# Shaping a minibinder against a Bacteroidota toxin

Our target is a toxin from Bacteroidota, with this sequence: MVSYKFTKEAILDLSEIWNYTIETWSEKQADKYYGLIINECNLLAKSPELGRSYFEVYPGLFGQKIAKHIIFYRRLDHSTIEIARILHEIRDLNNELNPTKQ

We start from this minibinder: MKEYEEYLKFLKELKKEVKKRGGDNKEAIEILENFIKELEKNPKKLKMVKKLFELVKNQYFEEPAEALIEALKKQ

A model of the two together, with the target as the first chain:
């Protein structure tokens, strides 16, 4: 049995992604993109080794790119991952994960 | 729309139930406040709010949601 959990921050990230997508494209496209992200979360719960290490950002952090976003997660135990953030690879990472800005 | 008003009322009542139970419930309350705020801004966000609630319901709201649903059945 495998599962995933969401932090409060990751839930807010999903809300922002949905709002942006509906404002830019359509409700139909927002639904499809949401589904794409959720399907990737399911895959990561089953195969958490798929993501690359982001230990330079935070110990134990992994990330998996999906379309224009990266799903950041960590392993809680053998069967559970926690989705920590879902950030836009260009817009959000330049502000959040730029190591030169410490 | 009647579904919007009922769902918004449900979220507000759930927030009350979460607060009544106490404990370390700050994140659950903040998530509900965001859902309520988004829905109050734009009723068209009903679908999004419902999907996000169902996604995290068991993680953050399982017991208070069950209690509220049971209370409504007795009316």
């Amino acid at each position: 049995m495998v599962s995933y959990k969401f932090t409060k921050e990751a839930i807010l990230d999903l809300s922002e992604i949905w709002n942006y997508t509906i404002e830019t494209w359509s409700e139909k496209q927002a639904d499809k993109y949401y589904g794409l992200i959720i399907n990737e979360c399911n895959l990561l719960a089953k195969s958490p080794e798929l993501g690359r290490s982001y230990f330079e950002v935070y110990p134990g952090l992994f990330g998996q790119k999906i379309a224009k976003h990266i799903i950041f997660y960590r392993r809680l135990d053998h069967s559970t991952i926690e989705i920590a953030r879902i950030l836009h690879e260009i817009r959000d990472l330049n502000n959040e994960l730029n190591p030169t800005k410490q | 729309m009647k579904e919007y008003e009922e769902y918004l009322k449900f979220l507000k009542e759930l927030k009350k139930e979460v607060k009544k139970r106490g404990g370390d419930n700050k994140e659950a309350i903040e998530i509900l406040e965001n859902f309520i705020k988004e829905l109050e801004k734009n009723p068209k966000k009903l679908k999004m709010v419902k999907k996000l609630f169902e996604l995290v319901k068991n993680q953050y709201f399982e017991e208070p949601a069950e209690a509220l649903i049971e209370a409504l059945k007795k009316q």

Every structure and outcome here is a computed prediction, plausible but untested by experiment.

## Helix 2 and the loop that follows

We begin with E30R in the binder's helix 2, which is predicted to render the binder less potent at binding the target. E30 forms a salt bridge with target K8. Arginine still lies against that lysine, but puts positive charge beside positive charge, so attraction probably turns into repulsion. We keep the starting design.

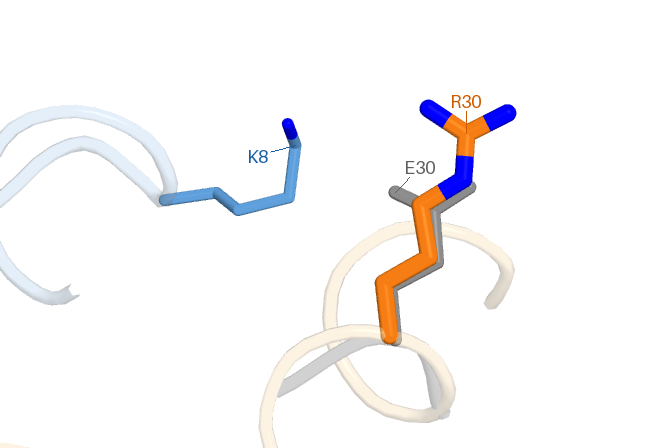
Binder E30R beside target K8, with the old side chain in gray, the new one in orange and the target in blue. Dashes in these pictures mark polar contacts in a single prediction; a bond that most other predictions lack is treated as absent in the text.

Next we pair I31Y in helix 2 with L55F in helix 3. The modelled complex is far looser than with the starting design. Binder I31 normally rests against target K8 and I11, and binder L55 against target F6 and I38. The aromatic rings may be too bulky, but the variant cannot be placed reliably on the target, and we cannot blame either replacement alone. We drop both.

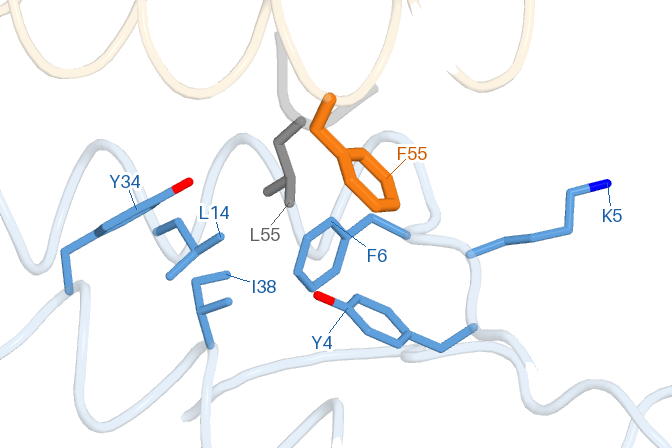
Binder L55F with target Y4, K5, F6, L14, Y34 and I38.

Now K45R, in the loop after helix 2: predicted binding improves over the starting design. The lysine makes a hydrogen bond to target N19, whereas arginine leans against that residue. Nearby, binder K47 gains contact with target W18, binder M48 reaches target S15, and binder K51 gains a backbone hydrogen bond with target Y34. The benefit may therefore come from a better seating of helix 3. We carry R45 forward.

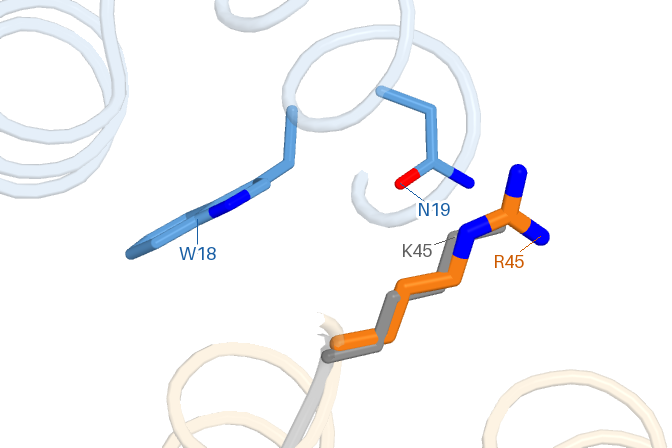
Binder K45R near target W18 and N19.

## Along helices 2 and 3

E27D in helix 2, together with Y60N in helix 3, is predicted to make the binder far less potent than the best design so far. Binder E27 sits near the like charge of target E9, and aspartate instead forms a salt bridge with target K8, which looks helpful. But binder Y60 touches target I11 and hydrogen-bonds to the backbone of target F6, while asparagine only grazes target K5. The binder shifts, and its V56 leaves target F6. Losing the tyrosine's reach plausibly outweighs the new salt bridge, though the pair cannot prove it. Neither stays.

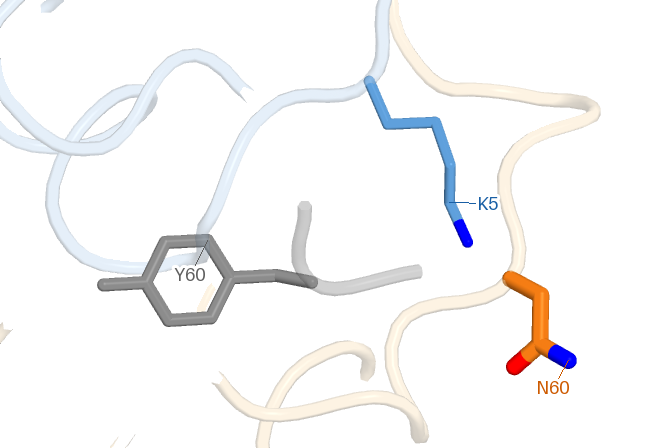
Binder Y60N near target K5, with the old binder superimposed on the new pose.

With M48Y in helix 3, the complex is expected to be looser than with the best design so far. The flexible methionine lies across target S15, W18 and N19. Tyrosine keeps W18 but turns toward target E27 and D31, hydrogen-bonding to their backbone. Meanwhile, binder K47 and K51 lose target W18, and K51 loses its hydrogen bond with target Y34. The new bonds apparently do not repay that disturbance, so M48 stays.

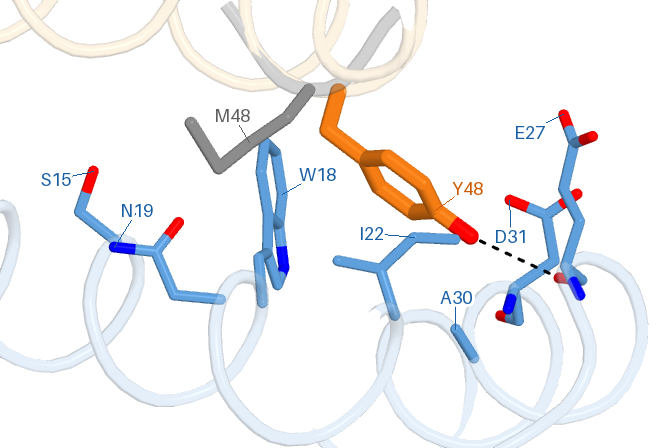
Binder M48Y among target S15, W18, N19, I22, E27, A30 and D31.

Take N34H in helix 2 with L68A in helix 4: computed binding improves over the best design so far. Binder N34 touches target L12. Histidine keeps that contact and extends to target S15, offering both a ring surface and a hydrogen bond. That is a tempting explanation, but position 68 changes too, and could matter indirectly even though neither leucine nor alanine there steadily touches the target. We keep both.

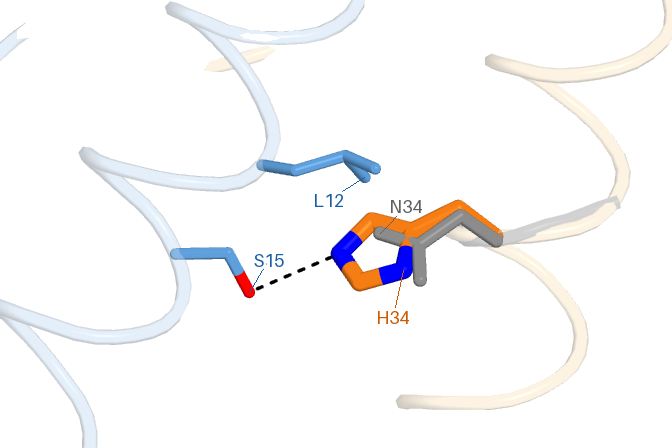
Binder N34H beside target L12 and S15.

Combining E30R with L52Y in helix 3 is predicted to render the binder far less potent. Arginine again trades the salt bridge to target K8 for a like-charge encounter. Binder L52 nestles among target L14, S15 and Y34; tyrosine keeps those neighbours and adds a hydrogen bond to the L14 backbone, while binder M48 loses target N19. Crowding may compound the repulsion, but we have not seen L52Y alone. We discard the pair.

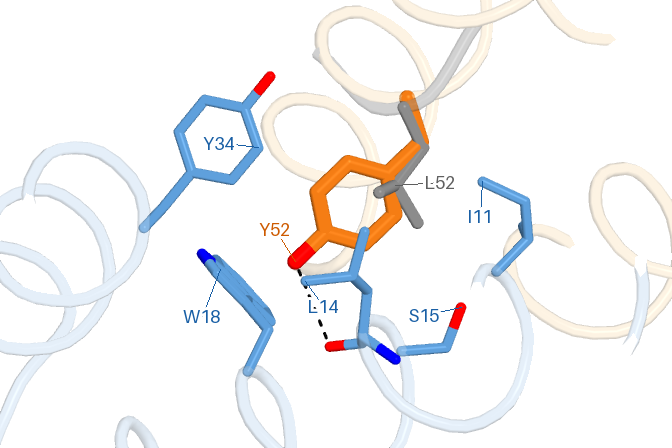
Binder L52Y among target I11, L14, S15, W18 and Y34.

## The supporting helices and the loop

This step combines E6K in helix 1 with P64L in helix 4. The modelled complex is tighter than with the best design so far. Neither binder position has a lasting target contact before or after, so contacts do not explain the gain. Leucine generally suits a helix better than proline, and the charge reversal might help the fold, but these are guesses. Both go forward.

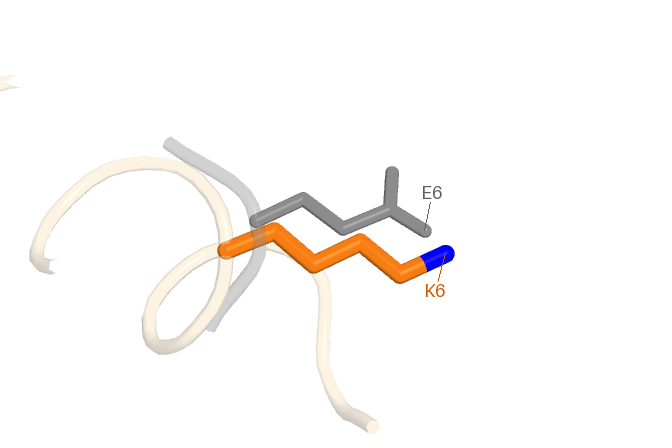
Binder E6K, with no target residue close enough to be drawn.

Now R45K in the loop, with E63G in helix 4: predicted binding holds about steady. The restored lysine only brushes target N19, where arginine rests against it, and binder M48 loses N19 as well. Binder position 63 makes no stable target contact either way. Arginine may matter less in this setting, or glycine may offset its loss. We stay with the best design so far.

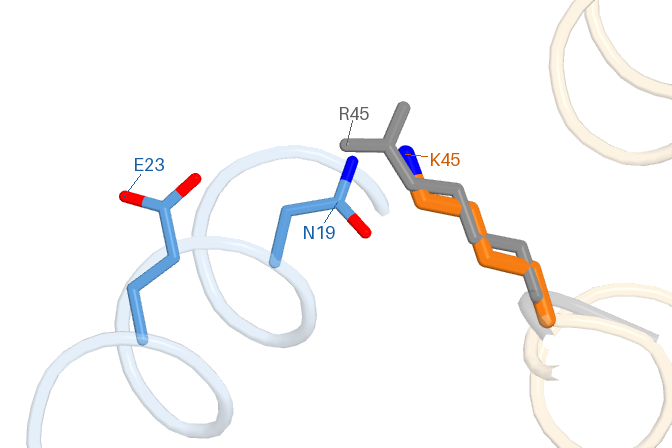
Binder R45K near target N19 and E23.

R45K paired with A68L is expected to leave the binder less potent. Lysine again scarcely reaches target N19, and binder position 68 stays out of the interface. Set beside the previous step, this hints that alanine at 68 helps indirectly, although neither step isolates it. We retain R45 and A68.

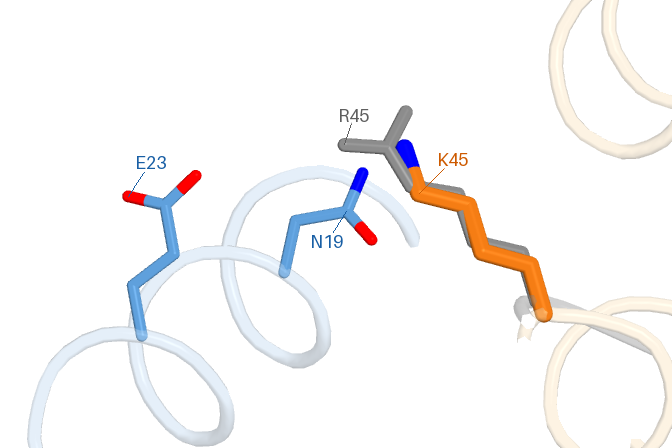
Binder R45K, from the pairing with A68L, beside target N19 and E23.

When R45K comes with F61P in helix 3, the predicted complex is looser than with the best design so far. This time lysine does hydrogen-bond to target N19, and neither residue at binder position 61 steadily touches the target. Elsewhere, binder Q59 gains contact with target F6, but binder F35 loses target I11 and binder L55 loses target I38. Proline may distort the helix and unsettle these hydrophobic contacts. We take neither replacement.

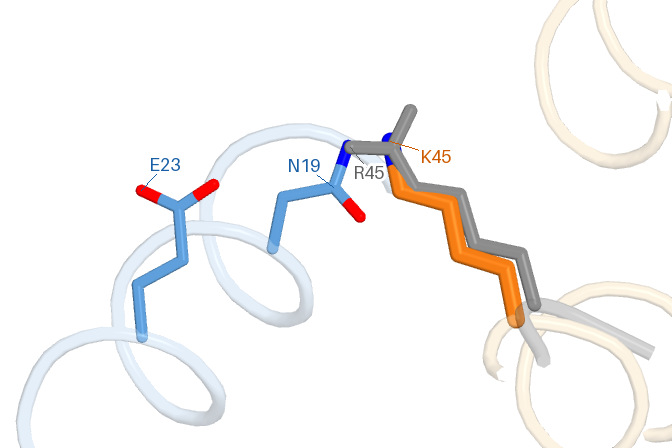
Binder R45K, from the pairing with F61P, beside target N19 and E23.

## Helix 3 and the target's strand and helices

Consider M48I with Q59Y, both in helix 3: computed binding deteriorates versus the best design so far. The branched isoleucine touches target W18 and Y34, giving up methionine's reach to S15 and N19. Tyrosine stays against target K5 but lacks glutamine's hydrogen bond to the backbone of target F6. Binder V56 also loses target F6, and a new salt bridge from binder K47 to target E27 seems not to compensate. Either replacement could be responsible, and we drop both.

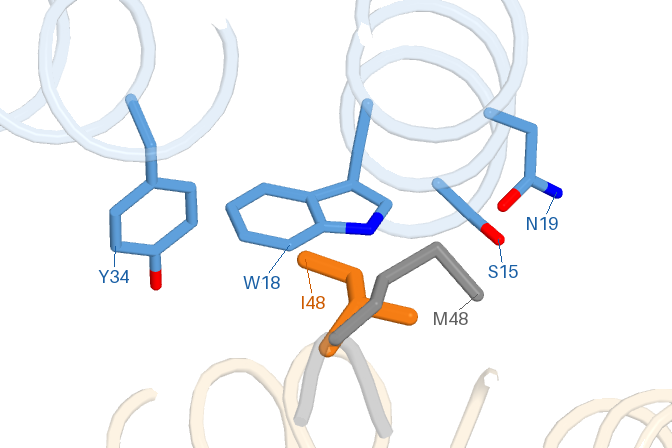
Binder M48I among target S15, W18, N19 and Y34.

E27L with Q59M is predicted to render the binder far less potent. Leucine keeps contact with target K8 and removes the like charge near target E9. Methionine lies against target Y4 and K5, but has no amide to bond with the F6 backbone. Contacts also slip between binder I31 and target K8, binder H34 and target S15, and binder V56 and target F6. The lost hydrogen bond may help align the whole interface, though E27L could share the blame. Neither is kept.

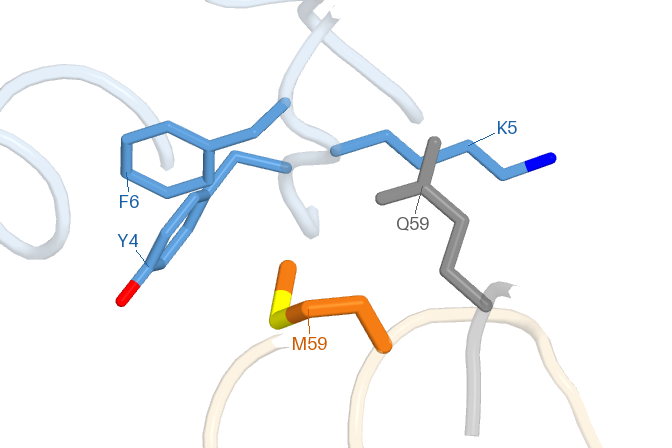
Binder Q59M beside target Y4, K5 and F6.

With E27K and Q59A at those same positions, the modelled complex is looser than with the best design so far. Lysine hardly meets target K8, and alanine gives up both the contact with target K5 and the backbone bond to F6. Binder L55 picks up target I11 and Y34, but binder V56 again loses F6. This supports a role for Q59 in holding the target's strand, still without isolating it. We set the pair aside.

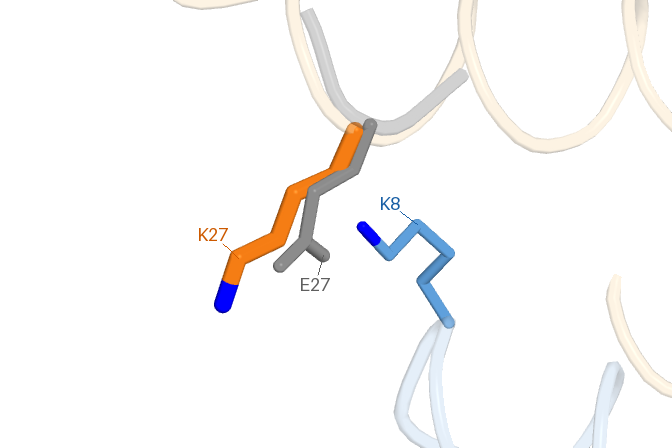
Binder E27K near target K8.

Now K47F, early in helix 3: predicted binding is essentially unchanged. The lysine lies along target W18, E27 and D31, forming a salt bridge with D31. Phenylalanine touches the same residues without a charge, which suggests that the bridge is dispensable or that the ring makes up for it. We keep K47.

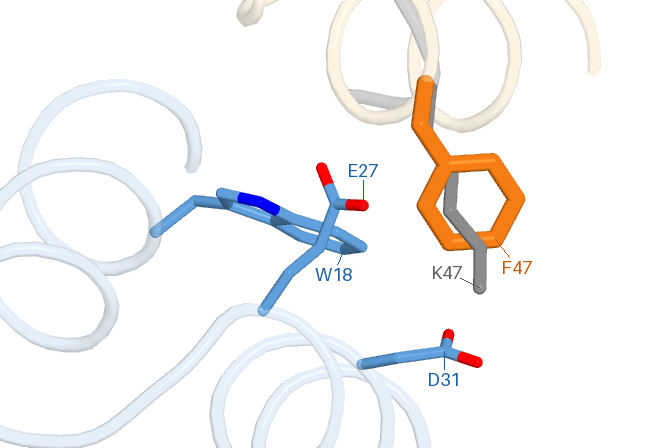
Binder K47F with target W18, E27 and D31.

L55D, in the middle of helix 3, is expected to make the binder far less potent. Leucine sits against the hydrophobic target residues F6 and I38. Aspartate abandons them and hydrogen-bonds to target Y34, while binder E27 loses target K8. That bond probably cannot pay for placing a charge in a greasy patch. L55 stays.

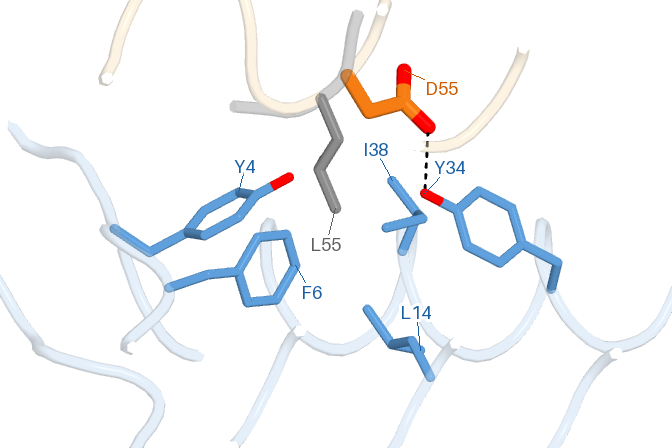
Binder L55D among target Y4, F6, L14, Y34 and I38.

## The interface as a whole

The best design overall carries E6K, N34H, K45R, P64L and L68A. It is predicted to bind far better than the starting design, and its interface is modelled with confidence.

Here is its sequence: MKEYEKYLKFLKELKKEVKKRGGDNKEAIEILEHFIKELEKNPKRLKMVKKLFELVKNQYFEELAEAAIEALKKQ

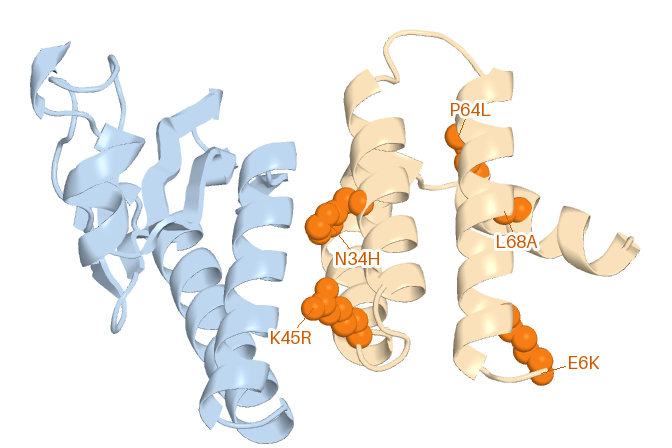
The whole final complex, with the target in pale blue, the binder in pale orange and the side chains that differ from the start as orange spheres.

So what does this target want? The predictions favor a hydrophobic centre on the binder's helix 3: flexible M48 across target S15, W18 and N19, L52 against target L14 and Y34, and L55 and V56 around target F6. Beside that centre, they favor binder Q59 and Y60, both able to hydrogen-bond to the backbone of target F6, although each is replaced only alongside another change.

Around the edge, they favor an acidic residue at binder position 30 facing target K8 and, less consistently, arginine at 45 beside target N19. Binder position 47 accepts either lysine or phenylalanine. Histidine at 34, reaching target S15, is favored together with A68, and the binder's K6 and L64 are favored as a pair from outside the interface.

The predictions disfavor positive charge at binder position 30, negative charge at 55 and tyrosine at 48. On the evidence of paired replacements, they also caution against aromatic rings at 31, 52 and 55, and proline at 61. Above all, they favor preserving the existing close fit over gaining a hydrogen bond or salt bridge at its expense.